The target is a DUF3783 domain-containing protein from Lachnospiraceae.

Target sequence: MEQSKILLYNLKSAKGSKIEKLCKRLSIEVKHVVEEEYLNSIGNLAGTLEKKEDNQLNGRTEEAFQDEMFIMVNFTDSLLDQFLKEYRKTHIDSVSLRAIMTPNNQVWNSYELYHELCRERDAMKAFE

Starting nanobody, numbered sequentially along the chain: EVQLVESGGGLVQAGGSLRLSCVASGIPLKYFGTAWYRQPPGNERDWVATIYDGKTKYADSVKGRFTVSRDNAKNTLYLQMNSLEPEDTATYYCWDYLYVIWGQGTLVTVSS

Every structure and change in binding described here is computed by a model, not measured.

The first variant combines Y31K, G33I and K55Y. The binder's Tyr31, in CDR1, hydrogen-bonds to target Asp77 and Asp81 and rests against Leu80 and Leu84. Its Gly33 grazes target Met124, and its Lys55, in CDR2, lies on Phe127. In predicted binding, the parent sequence has a large advantage. The variant has no reliable pose, so the cause is unclear.

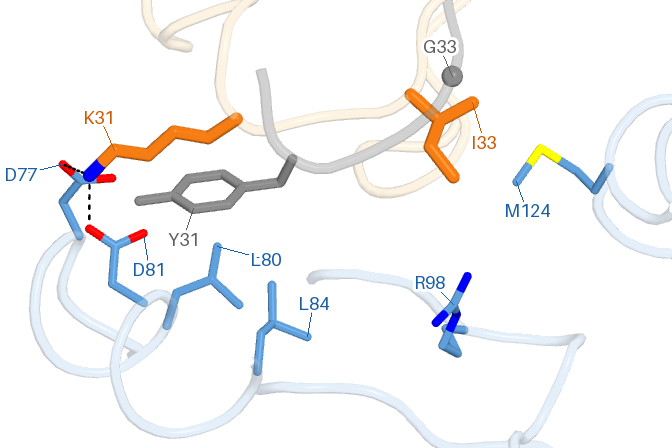
Y31K and G33I near target Asp77, Leu80, Asp81, Leu84 and Met124, with old side chains gray, new ones orange and target residues blue. Only one of the repeated predictions is pictured each time, with dashes for its possible hydrogen bonds; the description keeps to bonds found in a majority of the models.

Y52V shrinks a CDR2 tyrosine that lies against target Met124 and Phe127. The change is likely a wash. Valine makes no lasting contact, which suggests that the ring adds little on a patch other binder residues also cover.

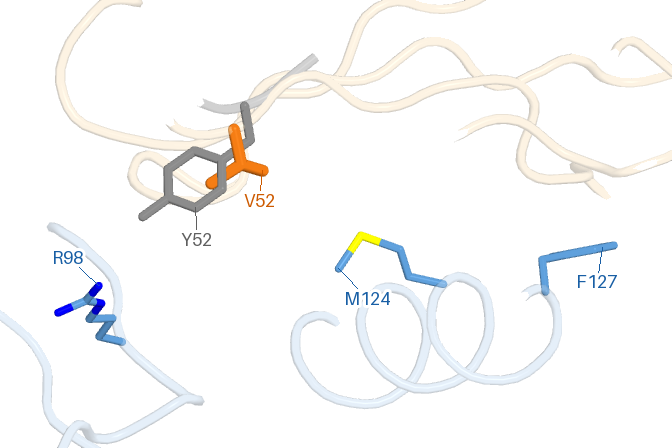
Y52V beside target Met124 and Phe127.

Y31H puts a smaller ring between the target's Asp77, Asp81, Leu80 and Leu84. It leaves the nanobody about as good a binder in the model. Histidine gives up Leu84 but touches Leu80 and bonds to both aspartates, so either hydrogen-bonding ring seems to serve. The parent sequence stays.

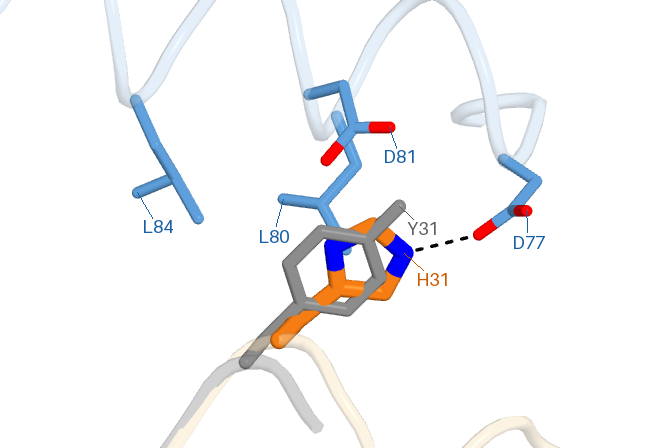
Y31H among target Asp77, Leu80, Asp81 and Leu84.

Y31M and Y52R replace both of those tyrosines, while L98F enlarges a CDR3 leucine that sits on the target's strand at Ala99 and Ile100, pairing backbones with the latter. Against the parent sequence, this variant loses on predicted affinity. No dependable pose emerges, and the three effects cannot be separated.

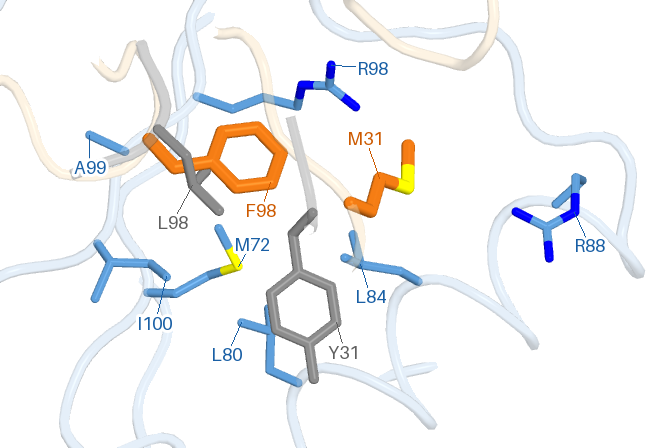
L98F and Y31M near target Met72, Leu80, Leu84, Ala99 and Ile100.

P28N replaces a CDR1 proline that only brushes target Asp77. Given this change, the model expects improved binding, and the variant becomes the parent sequence. Asparagine is scarcely closer to Asp77, although binder Val2 and Trp47 now reach target Thr102 and Ala123. Removing proline's constraint may let the loop settle differently.

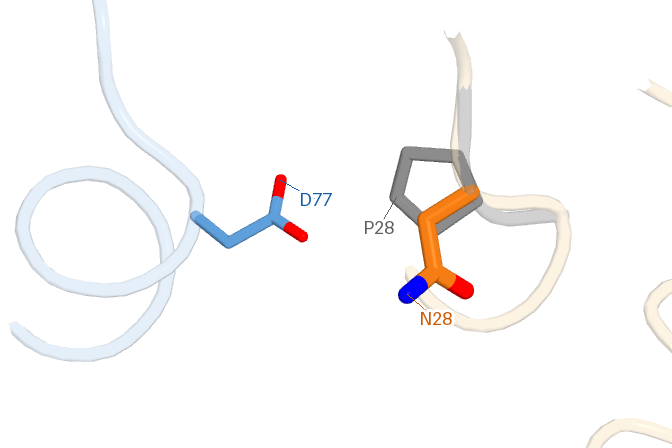
P28N beside target Asp77.

N28S shortens that asparagine near Asp77, together with T50N and K57Q in CDR2. The binder's Thr50 touches target Phe127, and its Lys57 touches Ala126 and Phe127. The predicted advantage goes to the parent sequence. Ser28 makes no persistent contact, the new amides only skim the target, and binder Tyr52 and Lys55 slip off Phe127. Although Trp47 reaches that ring, poorer coverage of it may explain the loss.

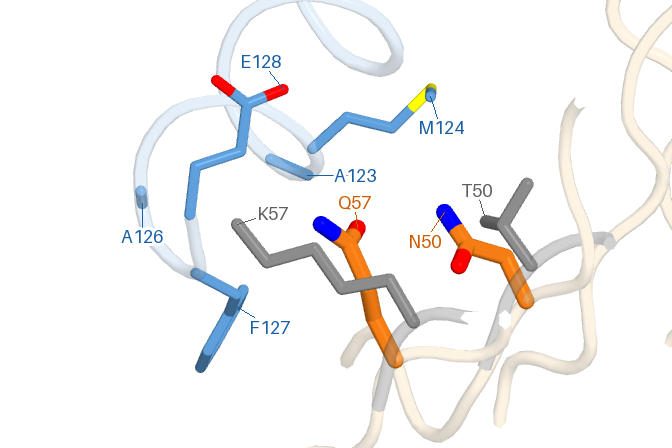
K57Q and T50N near target Met124, Ala126, Phe127 and Glu128.

K30R, G33A and K55R come together. The binder's Lys30 and Gly33 are barely within reach of target Asp81 and Met124, respectively, while Lys55 rests on Phe127. The combination is likely an improvement and is carried forward. Arg30 forms a salt bridge with Asp81, Ala33 sets its methyl against Met124, and Arg55 adds a hydrogen bond to the Phe127 backbone. Any of these could contribute.

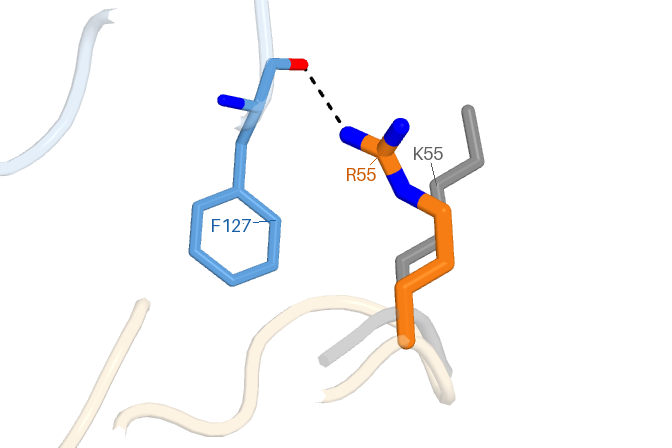
K55R beside target Phe127.

N28P, A33P and R55K alter binder Asn28, now hydrogen-bonded to target Asp77, along with Ala33 on Met124 and Arg55 on Phe127. They leave a much weaker predicted binder, with no trustworthy pose. Two of the changes restore starting residues, so suspicion falls on Pro33, which restricts the backbone and lacks an amide hydrogen. It is not tested alone, however.

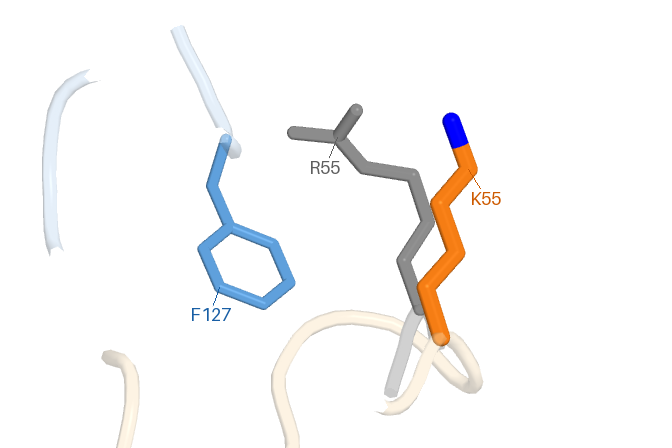
R55K next to target Phe127.

L98I swaps in an isomer where the binder lies on target Ala99 and pairs backbones with Ile100. Against the parent sequence, the variant loses heavily on predicted affinity. Isoleucine keeps the pairing and also touches Met72 and Arg98, while binder Val2 and Val100 lose target Pro103 and Glu116. These contacts hardly explain so large a drop. Branching next to the backbone may shift CDR3.

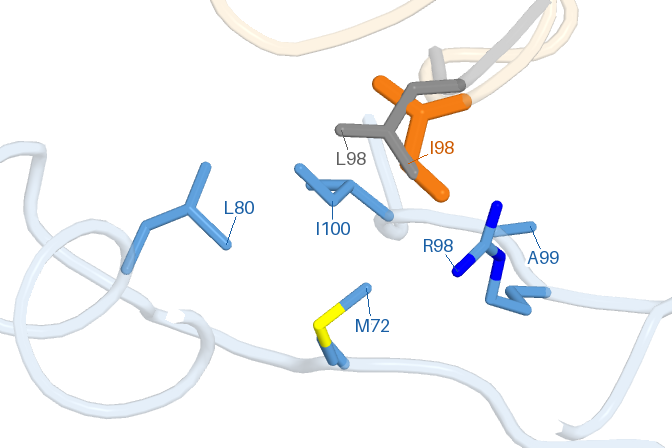
L98I among target Met72, Arg98, Ala99 and Ile100.

N28S, which shortens the binder's partner for Asp77, is joined by Y99Q and I101L in CDR3. Binder Tyr99 covers target Ile100 and Thr102 and bonds through its backbone to Asn105, while Ile101 grazes Asn104. The model expects greatly diminished binding. Leu101 settles against Asn104, but Ser28 lets go of Asp77 and Gln99 retains only the backbone bond. Binder Val2 also leaves the target. Losing the ring's broad surface is one plausible cause.

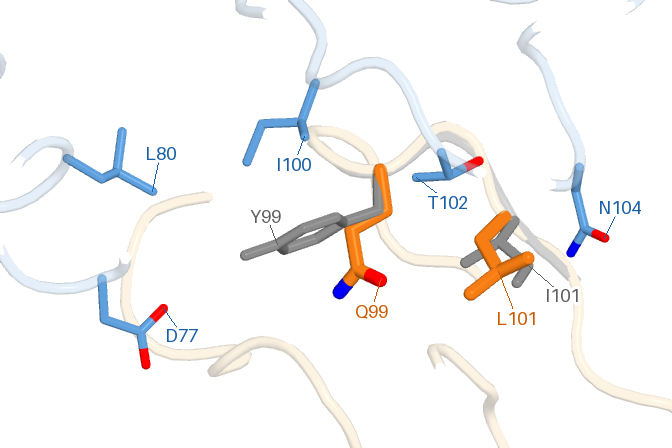
Y99Q and I101L near target Ile100, Thr102 and Asn104.

T50L, T56M and V100H each add bulk. The binder's Thr50 touches target Phe127, Thr56 barely reaches it, and Val100 nestles against Trp108, Leu113 and Glu116. The parent sequence holds a wide predicted advantage. Leu50 spreads onto Ala123 and Met124, and Met56 stays peripheral. His100 abandons valine's partners for Leu117 and a hydrogen bond to Glu120. A polar ring may suit that largely hydrophobic recess poorly, though the other changes could share the blame.

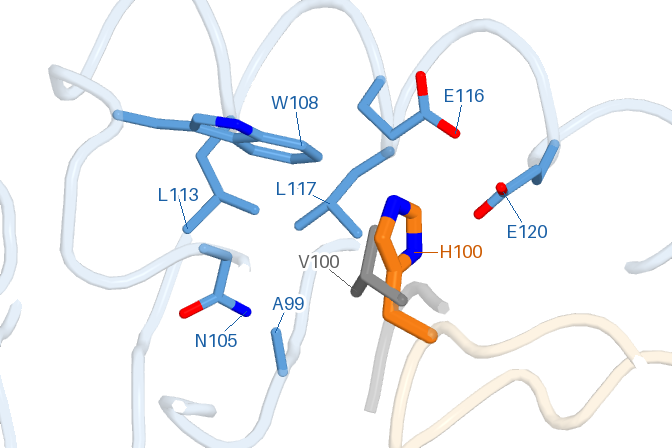
V100H near target Trp108, Leu113, Glu116, Leu117 and Glu120.

R30I replaces the binder arginine that pairs with target Asp81. This is likely a major setback. Isoleucine holds no contact with the target, presumably because a short, uncharged side chain can neither reach nor complement the carboxylate.

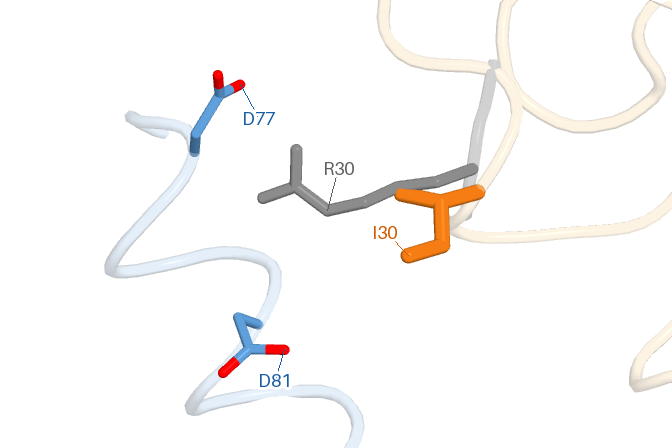
R30I near target Asp77 and Asp81.

N28Q, Y31S and T56I change the binder's asparagine on Asp77, its tyrosine spanning Asp77 to Leu84, and its threonine at the edge of Phe127. They leave a far weaker binder in the model. Gln28 and Ile56 only graze the target, and Ser31 keeps Leu80 alone. Since histidine is tolerated at 31, the lost ring and CDR1 hydrogen bonds are reasonable suspects.

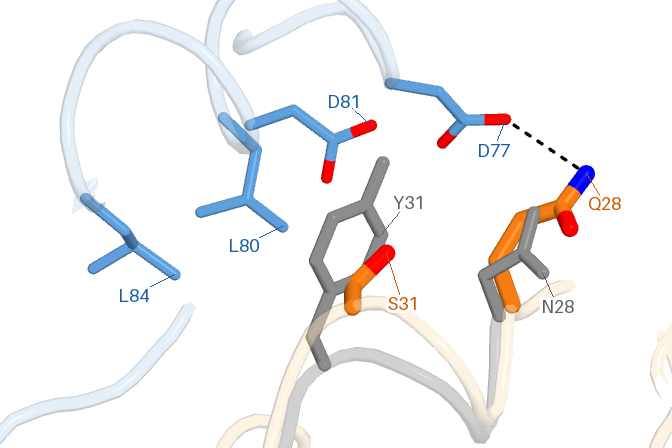
Y31S and N28Q near target Asp77, Leu80, Asp81 and Leu84.

W95R replaces a tryptophan at the base of CDR3 that leans on target Glu120 and hydrogen-bonds to it. Against the parent sequence, the variant wins on predicted affinity and takes its place. Arginine still lies against Glu120 and forms salt bridges with both it and Glu116. These glutamates are one helical turn apart, so a single guanidinium group probably complements them better than a neutral indole.

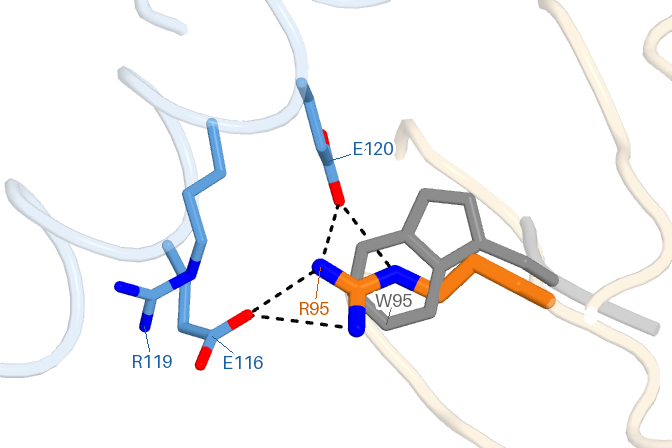
W95R beside target Glu116 and Glu120.

F32D puts an acid in place of the CDR1 ring that lies against target Arg98 and Met124. Given this change, the model expects sharply diminished binding. Aspartate forms a salt bridge with Arg98 but loses Met124, and binder Asn28 releases Asp77. The charge pair apparently cannot repay the lost packing and the cost of stripping water from a carboxylate.

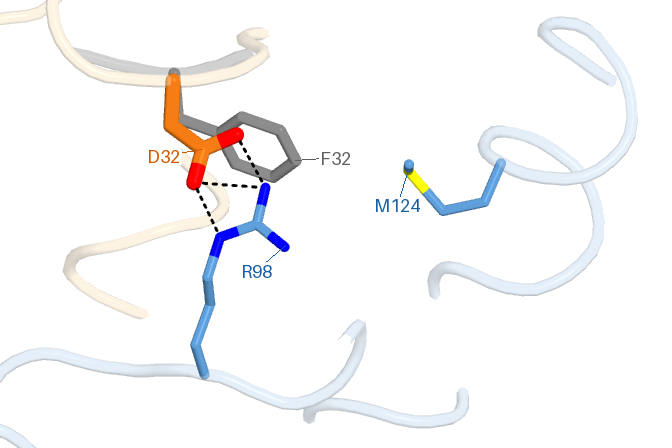
F32D beside target Arg98 and Met124.

R30Y offers a large, neutral side chain in place of the arginine paired with target Asp81. The predicted advantage lies strongly with the parent sequence. Tyrosine finds no stable contact, and binder Asn28 loses its bond to Asp77. As with isoleucine, the missing positive charge is the likely reason.

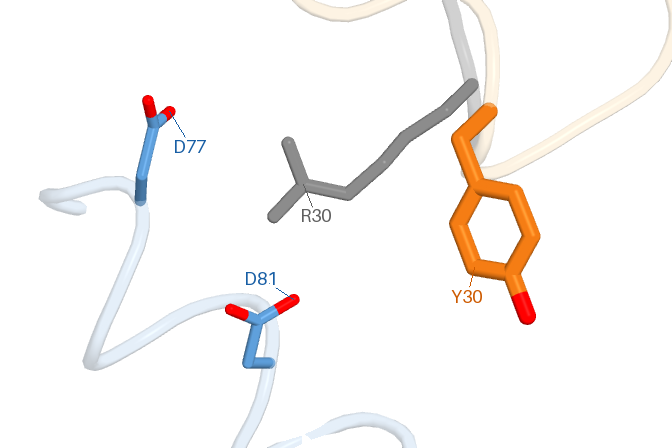
R30Y near target Asp77 and Asp81.

I101Y enlarges the CDR3 residue that now rests on target Asn104. It is likely a severe setback. Tyrosine barely meets Asn104, and the binder loses the Asn28 bond to Asp77 and some packing by Arg95 and Tyr97 on Glu120 and Ala123. These scattered losses suggest that the ring disturbs how the whole nanobody sits.

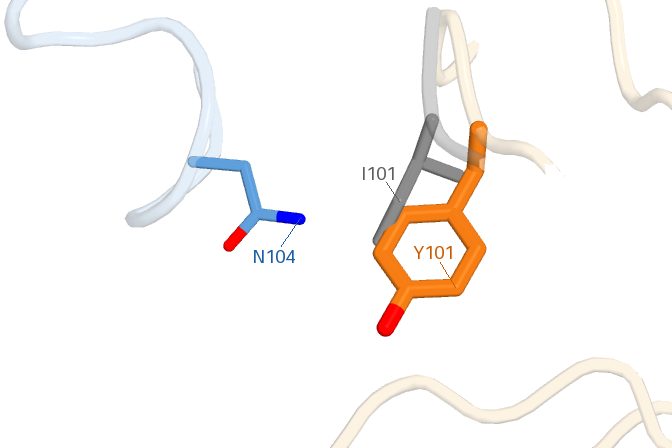
I101Y beside target Asn104.

The best design overall carries P28N, K30R, G33A, K55R and W95R. It has a confidently modelled interface and is predicted to bind far better than the starting nanobody.

Final sequence: EVQLVESGGGLVQAGGSLRLSCVASGINLRYFATAWYRQPPGNERDWVATIYDGRTKYADSVKGRFTVSRDNAKNTLYLQMNSLEPEDTATYYCRDYLYVIWGQGTLVTVSS

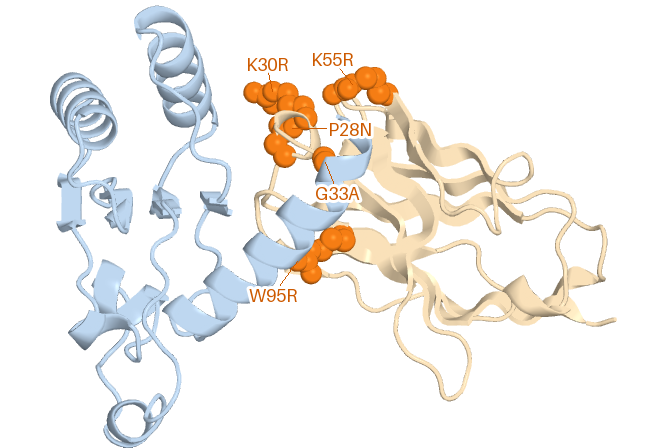
The final complex, with the target pale blue, the binder pale orange and side chains that differ from the start as orange spheres.

The predictions favor a binder that meets this target's acidic helices with positive charge and hydrogen-bond donors. Arginine at binder position 95 pairs with Glu116 and Glu120, and arginine at 30 with Asp81. Asparagine at 28 and tyrosine at 31 engage Asp77, with histidine an alternative at 31 in the starting design.

Elsewhere, shape appears to matter most. The favored binder sets Phe32 against target Arg98 and Met124, a small Ala33 on Met124, and Thr50, Arg55 and Lys57 around Phe127, where Tyr52 seems replaceable. In CDR3, its Leu98 pairs with the target's strand, Tyr99 covers Ile100 and Thr102, Val100 fits against Trp108 and Leu113, and Ile101 meets Asn104.

Single changes argue against isoleucine or tyrosine at 30, aspartate at 32, isoleucine at 98 and tyrosine at 101. Serine at 31, proline at 33, glutamine at 99 and histidine at 100 also look unfavorable, though each appears only alongside other changes.